Engineer: Which surface of KhpA, an RNA-binding protein from Actinomycetota, does this antibody Fv cover? The two sequences come first, with residues numbered sequentially along each chain.
Target, KhpA (possibly one domain of it): MAEAPAGEADGGQGLVAATLTYIAKALVEHPDDVEVSTSPGDGATTVFRLQVNNEDMGRVIGRHGRTARAIRQVTRAAAAKAGVSVYIEIVG
Starting binder, heavy-chain and light-chain: VH: QVQLVQSGAEVKKPGSSVKVSCKASGYTLKKYANHWVRQAPGQGLEWIGWIYLKGGMTEYNEKFKGKATITADESTNTAYMELSSLRSEDTAVYYCARVKGIAPLQYWGQGTLVTVSS VL: DIQMTQSPSTLSASVGDRVTITCRSSQSFLYISGNNYIEWYQQKPGKAPKLLIYKASRRASGVPARFSGSGSGTEFTLTISSLQPDDFATYYCFQSGFNSATFGQGTKVEVK

Analyst: It covers a mixed, largely polar surface. The light-chain side faces target strand residues Glu35, Val36, Ser37 and Gln51: light-chain Tyr31 lies over all four and hydrogen-bonds to Gln51, while light-chain Ser33, Asn35 and Tyr37 each hydrogen-bond to Glu35. The heavy-chain side meets the target's Asn54 and Glu55 through Tyr32, Val99 and Gly101, and a greasier patch, Met57 and Ile61, through Tyr52. Heavy-chain Trp50 covers the target's C-terminal end at Val91 and Gly92. Structures and outcomes here are all computed; nobody has measured this binding.

Engineer: Start with light-chain Asn99Tyr, in CDR-L3. Is this variant predicted to be the better binder?

Analyst: No, it is predicted worse, so the parent sequence stays. Asn99 only grazes target Arg49, and with tyrosine the model finds no placement it can trust. The likely problem is size: a large aromatic ring replaces a small polar side chain.

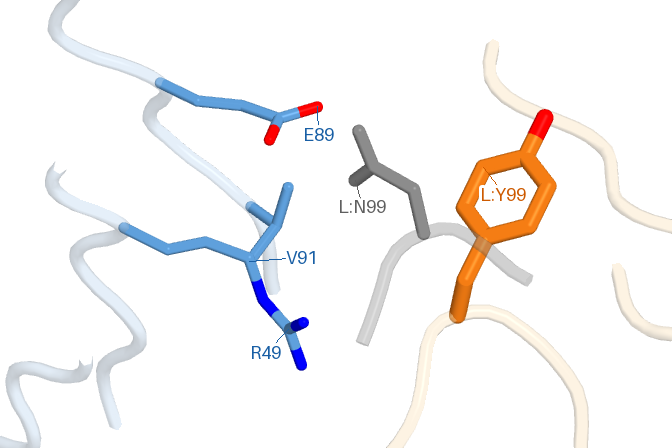
Light-chain Asn99Tyr, with the old side chain in gray, the new one in orange and target residues Arg49, Glu89 and Val91 in blue. Only one of the repeated predictions is pictured each time, with dashes for its possible hydrogen bonds; the text goes by what most predictions agree on, which may be fewer bonds.

Engineer: Next, light-chain Asn35Thr in CDR-L1. Does the binder bind the target better with it?

Analyst: No, far worse, by prediction. The parent sequence is kept. Asn35 hydrogen-bonds to target Glu35, and no dependable pose emerges for the threonine. Threonine is also polar, but it is shorter, so it may not reach the glutamate as well.

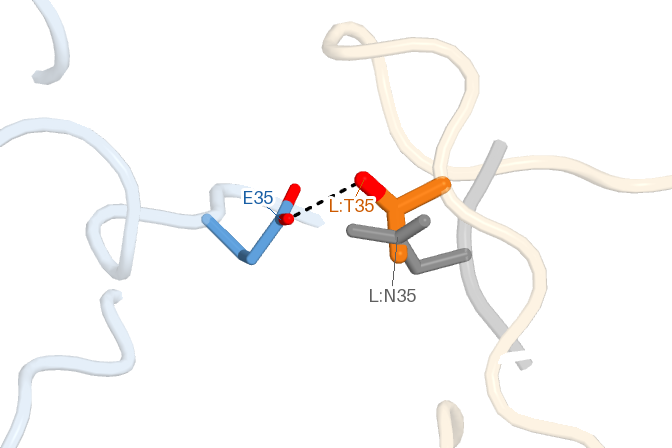
Light-chain Asn35Thr beside target residue Glu35.

Engineer: Now two substitutions together: heavy-chain Gly101Leu in CDR-H3 and light-chain Tyr37Phe in CDR-L1. How do they alter the interaction?

Analyst: The interaction is predicted to be greatly diminished, and neither is carried forward. Gly101 shares a backbone-to-backbone hydrogen bond with target Asn54; Tyr37 packs against target Glu35 and hydrogen-bonds to it. The variant has no reliable pose. Leucine adds bulk and phenylalanine removes a hydroxyl, so either could hurt, but the pair cannot be separated.

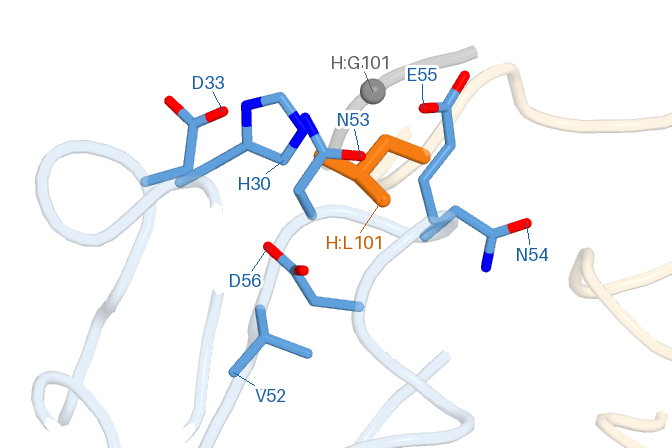
Heavy-chain Gly101Leu, laid onto the earlier design's pose, near target residues Asp33, Asn53, Asn54 and Glu55.

Engineer: Take heavy-chain Ala103Ser in CDR-H3 along with light-chain Asn99Tyr. Is this variant a stronger binder?

Analyst: No, it is predicted to be a far weaker binder, and the parent sequence stands. Ala103 has no steady contact with the target, and the model cannot place the double variant confidently. Asn99Tyr is already unfavorable alone, which fits its size. Adding the serine brings no rescue, though the contacts don't show why the drop is larger.

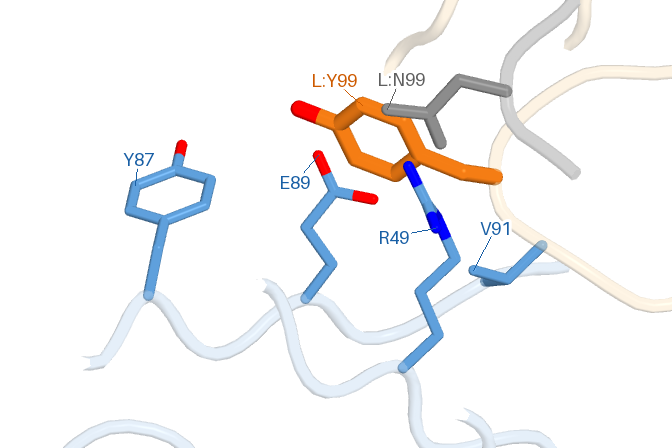
Light-chain Asn99Tyr from the double variant, laid onto the earlier design's pose, near target residues Arg49, Tyr87, Glu89 and Val91.

Engineer: Another pair: heavy-chain Ala103Gly and light-chain Tyr31Glu. Does this variant bind the target more tightly than the parent sequence does?

Analyst: No, far less tightly, according to the prediction, so both are dropped. Tyr31 spreads over target Glu35, Val36 and Ser37 and hydrogen-bonds to Gln51. The variant yields no credible pose. Glutamate gives up the aromatic surface and brings negative charge near target Glu35, a plausible cause, but the glycine change was made at the same time and its share is unknown.

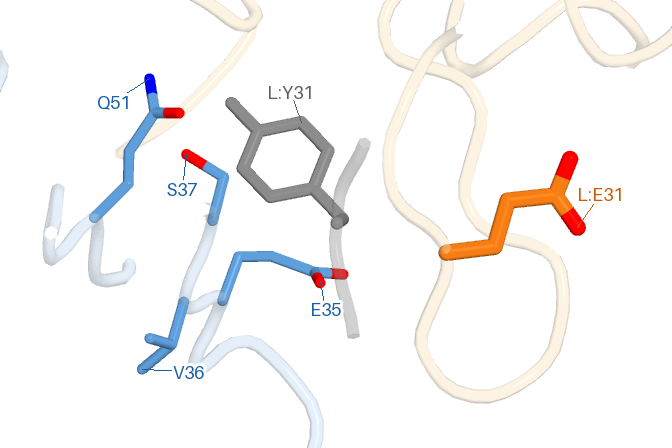
Light-chain Tyr31Glu, laid onto the earlier design's pose, with target residues Glu35, Val36, Ser37 and Gln51.

Engineer: Statement: heavy-chain Tyr52Glu, in CDR-H2, would impair recognition of the target. True?

Analyst: True, recognition is predicted to be badly impaired, and the parent sequence remains. Tyr52 packs on target Met57 and Ile61, and its side chain hydrogen-bonds to the backbone of Gly58. With glutamate the pose is no longer trustworthy. A charged side chain probably suits that hydrophobic patch poorly.

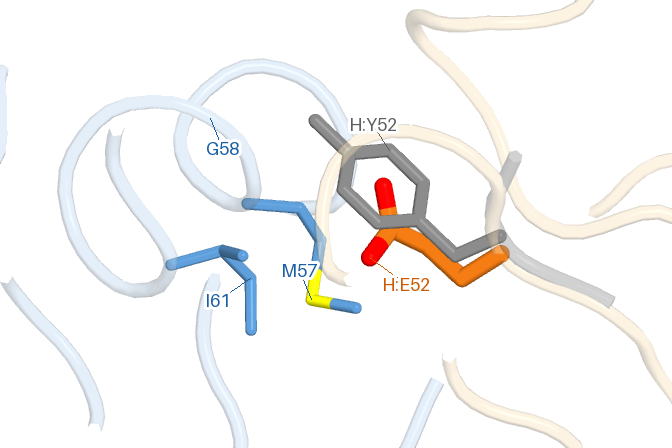
Heavy-chain Tyr52Glu, laid onto the earlier design's pose, with target residues Met57, Gly58 and Ile61.

Engineer: Back to CDR-L3, with light-chain Phe98Ser. Is it predicted to be the better binder?

Analyst: Yes, predicted far better, and serine at 98 joins the parent sequence. Phe98 merely skims target Arg49, whereas Ser98 packs against it. Nearby, the backbone of light-chain Asn99 gains a hydrogen bond to target Glu89. Heavy-chain Trp50 trades contact with Val91 for Met57, and heavy-chain Tyr52 adds packing on Gly58. A small polar residue may let the loop sit closer than a bulky ring does.

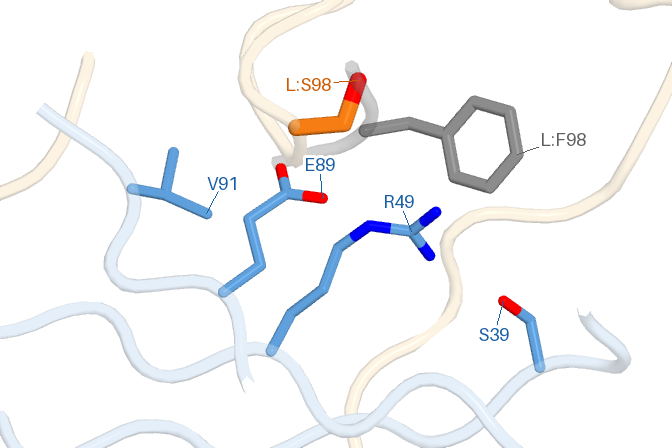
Light-chain Phe98Ser near target residues Ser39, Arg49, Glu89 and Val91.

Engineer: On that new parent sequence, light-chain Gly97Gln. Does the binder bind better with it?

Analyst: No, the prediction is far worse, so Gly97 stays. The glycine lightly touches target Arg49, Gln51 and Val91, and the glutamine variant has no pose worth relying on. The long side chain may simply need more room than this spot offers.

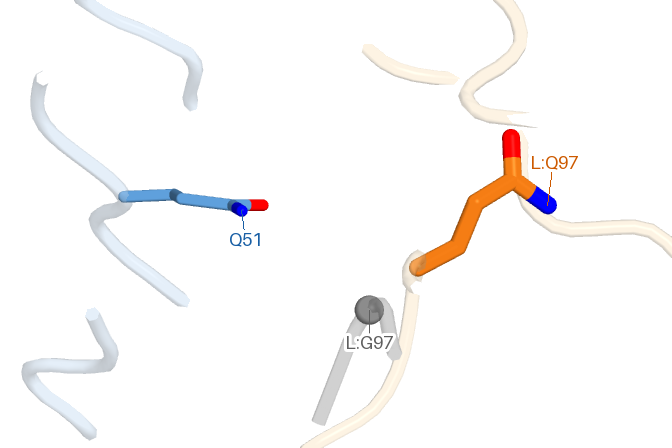
Light-chain Gly97Gln near target residue Gln51.

Engineer: Heavy-chain Ile102Phe, in CDR-H3: how does it alter the interaction?

Analyst: The interaction is predicted to be diminished, and isoleucine is retained. Ile102 packs on target Asp33, Gln51 and Val52; Phe102 packs on Asp33 and Asn53 instead. Light-chain Tyr37 gains contact with Gln51, but heavy-chain Gly101 loses its backbone hydrogen bond with Asn54 and heavy-chain Ala33 its packing on Gly92. The larger ring probably shifts the loop.

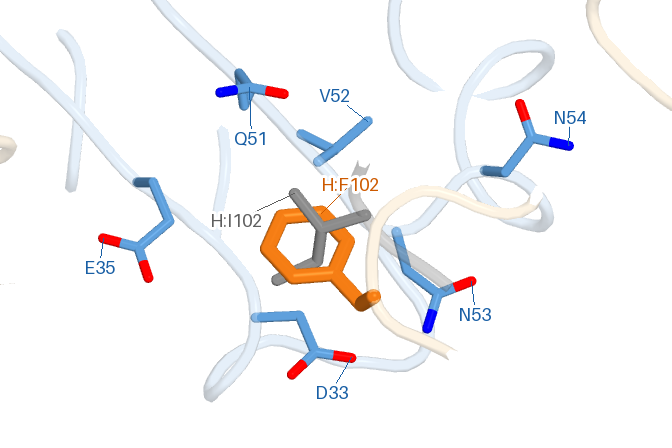
Heavy-chain Ile102Phe near target residues Asp33, Gln51, Val52, Asn53 and Asn54.

Engineer: Heavy-chain Gly55Ala, in CDR-H2. Is this a stronger binder?

Analyst: No, it is predicted to be weaker, and the glycine is kept. Gly55 shares a backbone-to-backbone hydrogen bond with target Gly65. Ala55 loses that and packs on Ile61, while heavy-chain Tyr32 gains a hydrogen bond to Glu55. Even a methyl group may be enough to disturb the close backbone pairing.

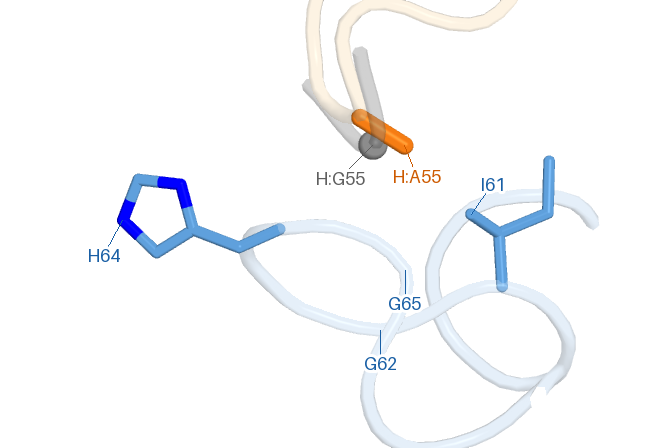
Heavy-chain Gly55Ala near target residues Ile61, Gly62, His64 and Gly65.

Engineer: Heavy-chain Lys100Ala, in CDR-H3. Does the variant bind more tightly than the parent sequence does?

Analyst: No, less tightly, by prediction; lysine stays. Neither side chain holds a steady contact with the target, and the one recorded change is a gain, a hydrogen bond from heavy-chain Tyr32 to target Glu55. The contacts therefore leave this result unexplained.

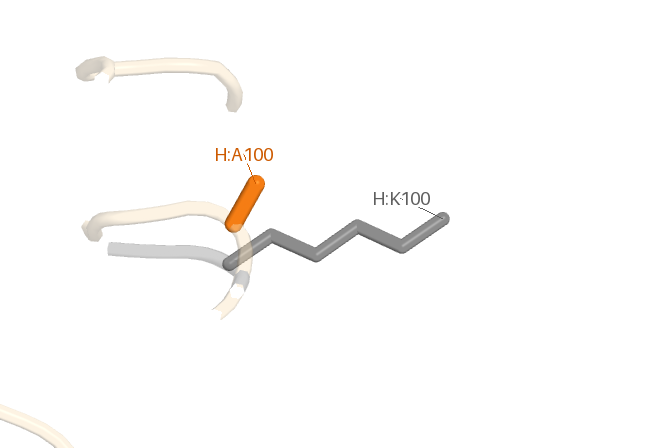
Heavy-chain Lys100Ala, with no target residue close enough to be drawn.

Engineer: Statement: heavy-chain Ile102Ser would impair recognition of the target. True?

Analyst: True, recognition is predicted to be impaired, so Ile102 survives again. Its packing on target Asp33, Gln51 and Val52 shrinks to a light brush against Asp33 and Asn53. Light-chain Ser33 and Asn35 gain packing on Glu35, and light-chain Tyr37 on Gln51, but heavy-chain Tyr32 loses Glu55 and heavy-chain Ala33 loses Gly92. Serine's smaller side chain probably leaves too little contact.

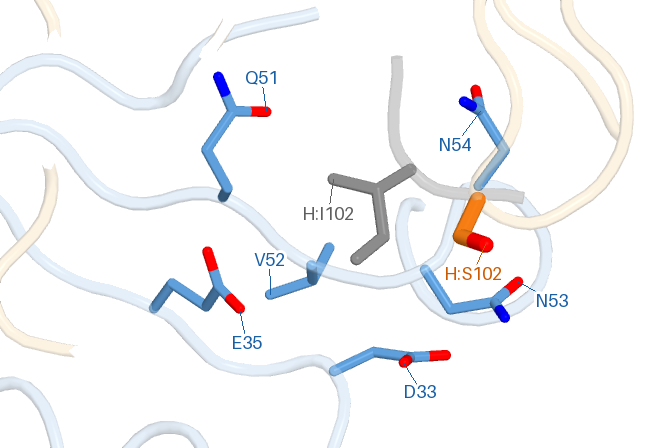
Heavy-chain Ile102Ser near target residues Asp33, Gln51, Val52, Asn53 and Asn54.

Engineer: Light-chain Gly97Thr, then, smaller than glutamine. Is it predicted to be the better binder?

Analyst: No, predicted far worse, and the parent sequence is unchanged. Thr97 keeps the glycine's light touches and adds one to target Ser37. Its neighbors suffer: light-chain Tyr31 loses packing on Gln51, and the light-chain Asn99 side chain loses its hydrogen bond to the backbone of Gly92. Heavy-chain Glu59 also ends up near target Glu89, like charge beside like. Any side chain at 97 may crowd the loop.

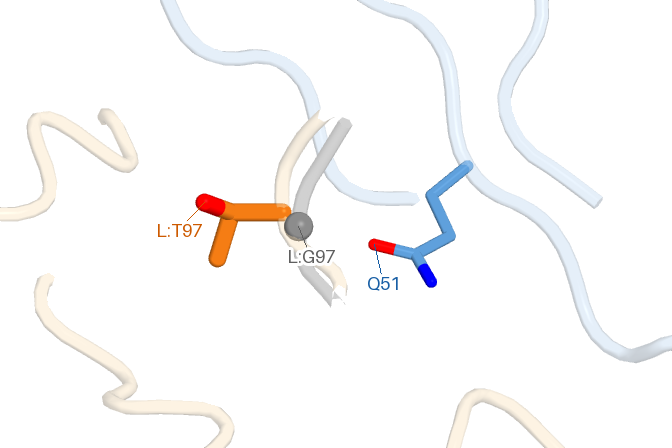
Light-chain Gly97Thr near target residue Gln51.

Engineer: Light-chain Asn99Phe, now that serine sits at 98. Does the binder bind better with it?

Analyst: No, far worse in the prediction, so asparagine stays. In this parent sequence Asn99 packs on target Glu89, bonds to it through its backbone, and uses its side chain to hydrogen-bond to the backbone of Ile90 and Gly92. Phenylalanine has no dependable pose, and its side chain cannot form hydrogen bonds of that kind.

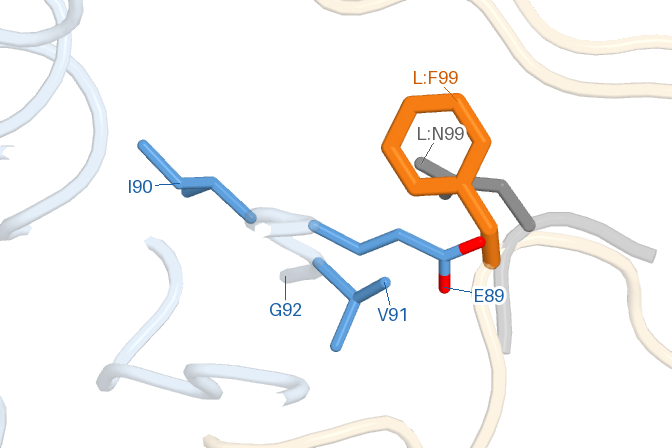
Light-chain Asn99Phe near target residues Glu89, Ile90, Val91 and Gly92.

Engineer: A CDR-H3 pair: heavy-chain Val99Pro with heavy-chain Ile102Asn. How does it alter the interaction?

Analyst: The interaction is predicted to be enhanced, and both substitutions enter the parent sequence. Pro99 still packs on target Asn54, as Val99 does. Asn102 gives up packing on Gln51 and Val52 for slight contact with Asp33, Asn53 and Asn54. Heavy-chain Tyr32 gains a hydrogen bond to Glu55, Gly101 a further one to Asn54, and Lys54 a backbone-to-backbone one with His64. Heavy-chain Ala33 loses its contacts with Asn54 and Gly92. Proline's stiffness may help shape the loop, but the two effects cannot be divided.

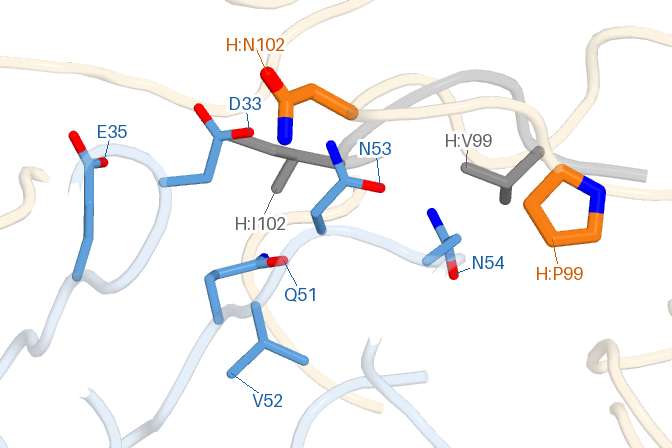
Heavy-chain Val99Pro and Ile102Asn near target residues Asp33, Gln51, Val52, Asn53 and Asn54.

Engineer: Light-chain Gly97Gln once more, on this changed heavy-chain loop. Is it a stronger binder?

Analyst: No, it is predicted to be a weaker binder, and Gly97 stays. Gln97 touches the same target residues as lightly as glycine does. Light-chain Leu30 gains a backbone hydrogen bond with Thr38 and light-chain Asn99 one to Glu89, but light-chain Tyr31 loses packing on Val36 and Arg49, and light-chain Asn35 on Glu35. Crowding by the added side chain again fits.

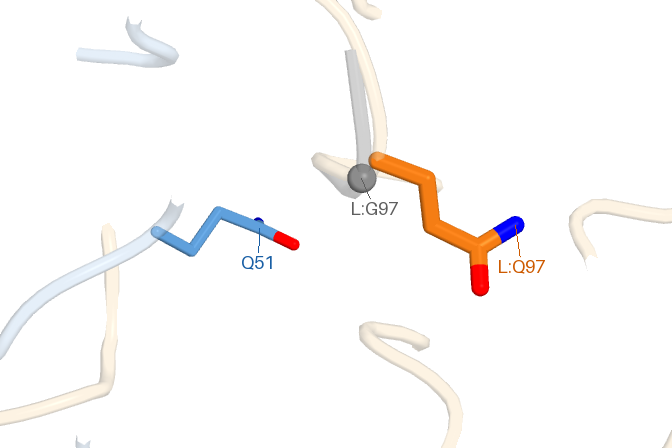
Light-chain Gly97Gln, in the variant with the changed heavy-chain loop, near target residue Gln51.

Engineer: Which design stands at the end?

Analyst: The parent sequence carrying light-chain Phe98Ser and heavy-chain Val99Pro and Ile102Asn, predicted to be far better than the start.
Final binder, heavy-chain and light-chain: VH: QVQLVQSGAEVKKPGSSVKVSCKASGYTLKKYANHWVRQAPGQGLEWIGWIYLKGGMTEYNEKFKGKATITADESTNTAYMELSSLRSEDTAVYYCARPKGNAPLQYWGQGTLVTVSS VL: DIQMTQSPSTLSASVGDRVTITCRSSQSFLYISGNNYIEWYQQKPGKAPKLLIYKASRRASGVPARFSGSGSGTEFTLTISSLQPDDFATYYCFQSGSNSATFGQGTKVEVK

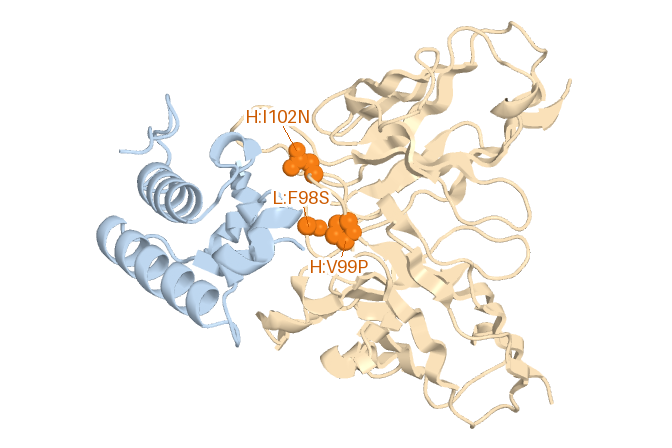
The whole final complex, with the target in pale blue, the binder in pale orange and the side chains that differ from the start as orange spheres.

Engineer: What does this target want from a binder?

Analyst: On the light-chain side, the predictions favor polar and aromatic side chains around target Glu35 and Gln51. Asn35 is best left alone; Tyr31 and Tyr37 look important, though each was changed only alongside another residue. In CDR-L3 they favor compactness: glycine at 97, where both glutamine and threonine lose, a small serine at 98 against Arg49, and asparagine at 99 for Glu89 and the neighboring backbone, where both aromatics lose.

On the heavy-chain side, they favor an aromatic Tyr52 over Met57 and Ile61, not a negative charge, and glycine at 55 for backbone pairing with Gly65. Gly101 also bonds with Asn54 through its backbone, but its replacement was tested only in a pair. At 102, phenylalanine and serine each lose to isoleucine, while asparagine succeeds only together with Pro99, so those two are best treated as a unit. Lys100 is worth keeping, for reasons the contacts don't reveal.

One caution: the hydrogen bond from heavy-chain Tyr32 to target Glu55 appears in losing variants as well as in the final design, so a single gained contact is weak evidence of a better binder.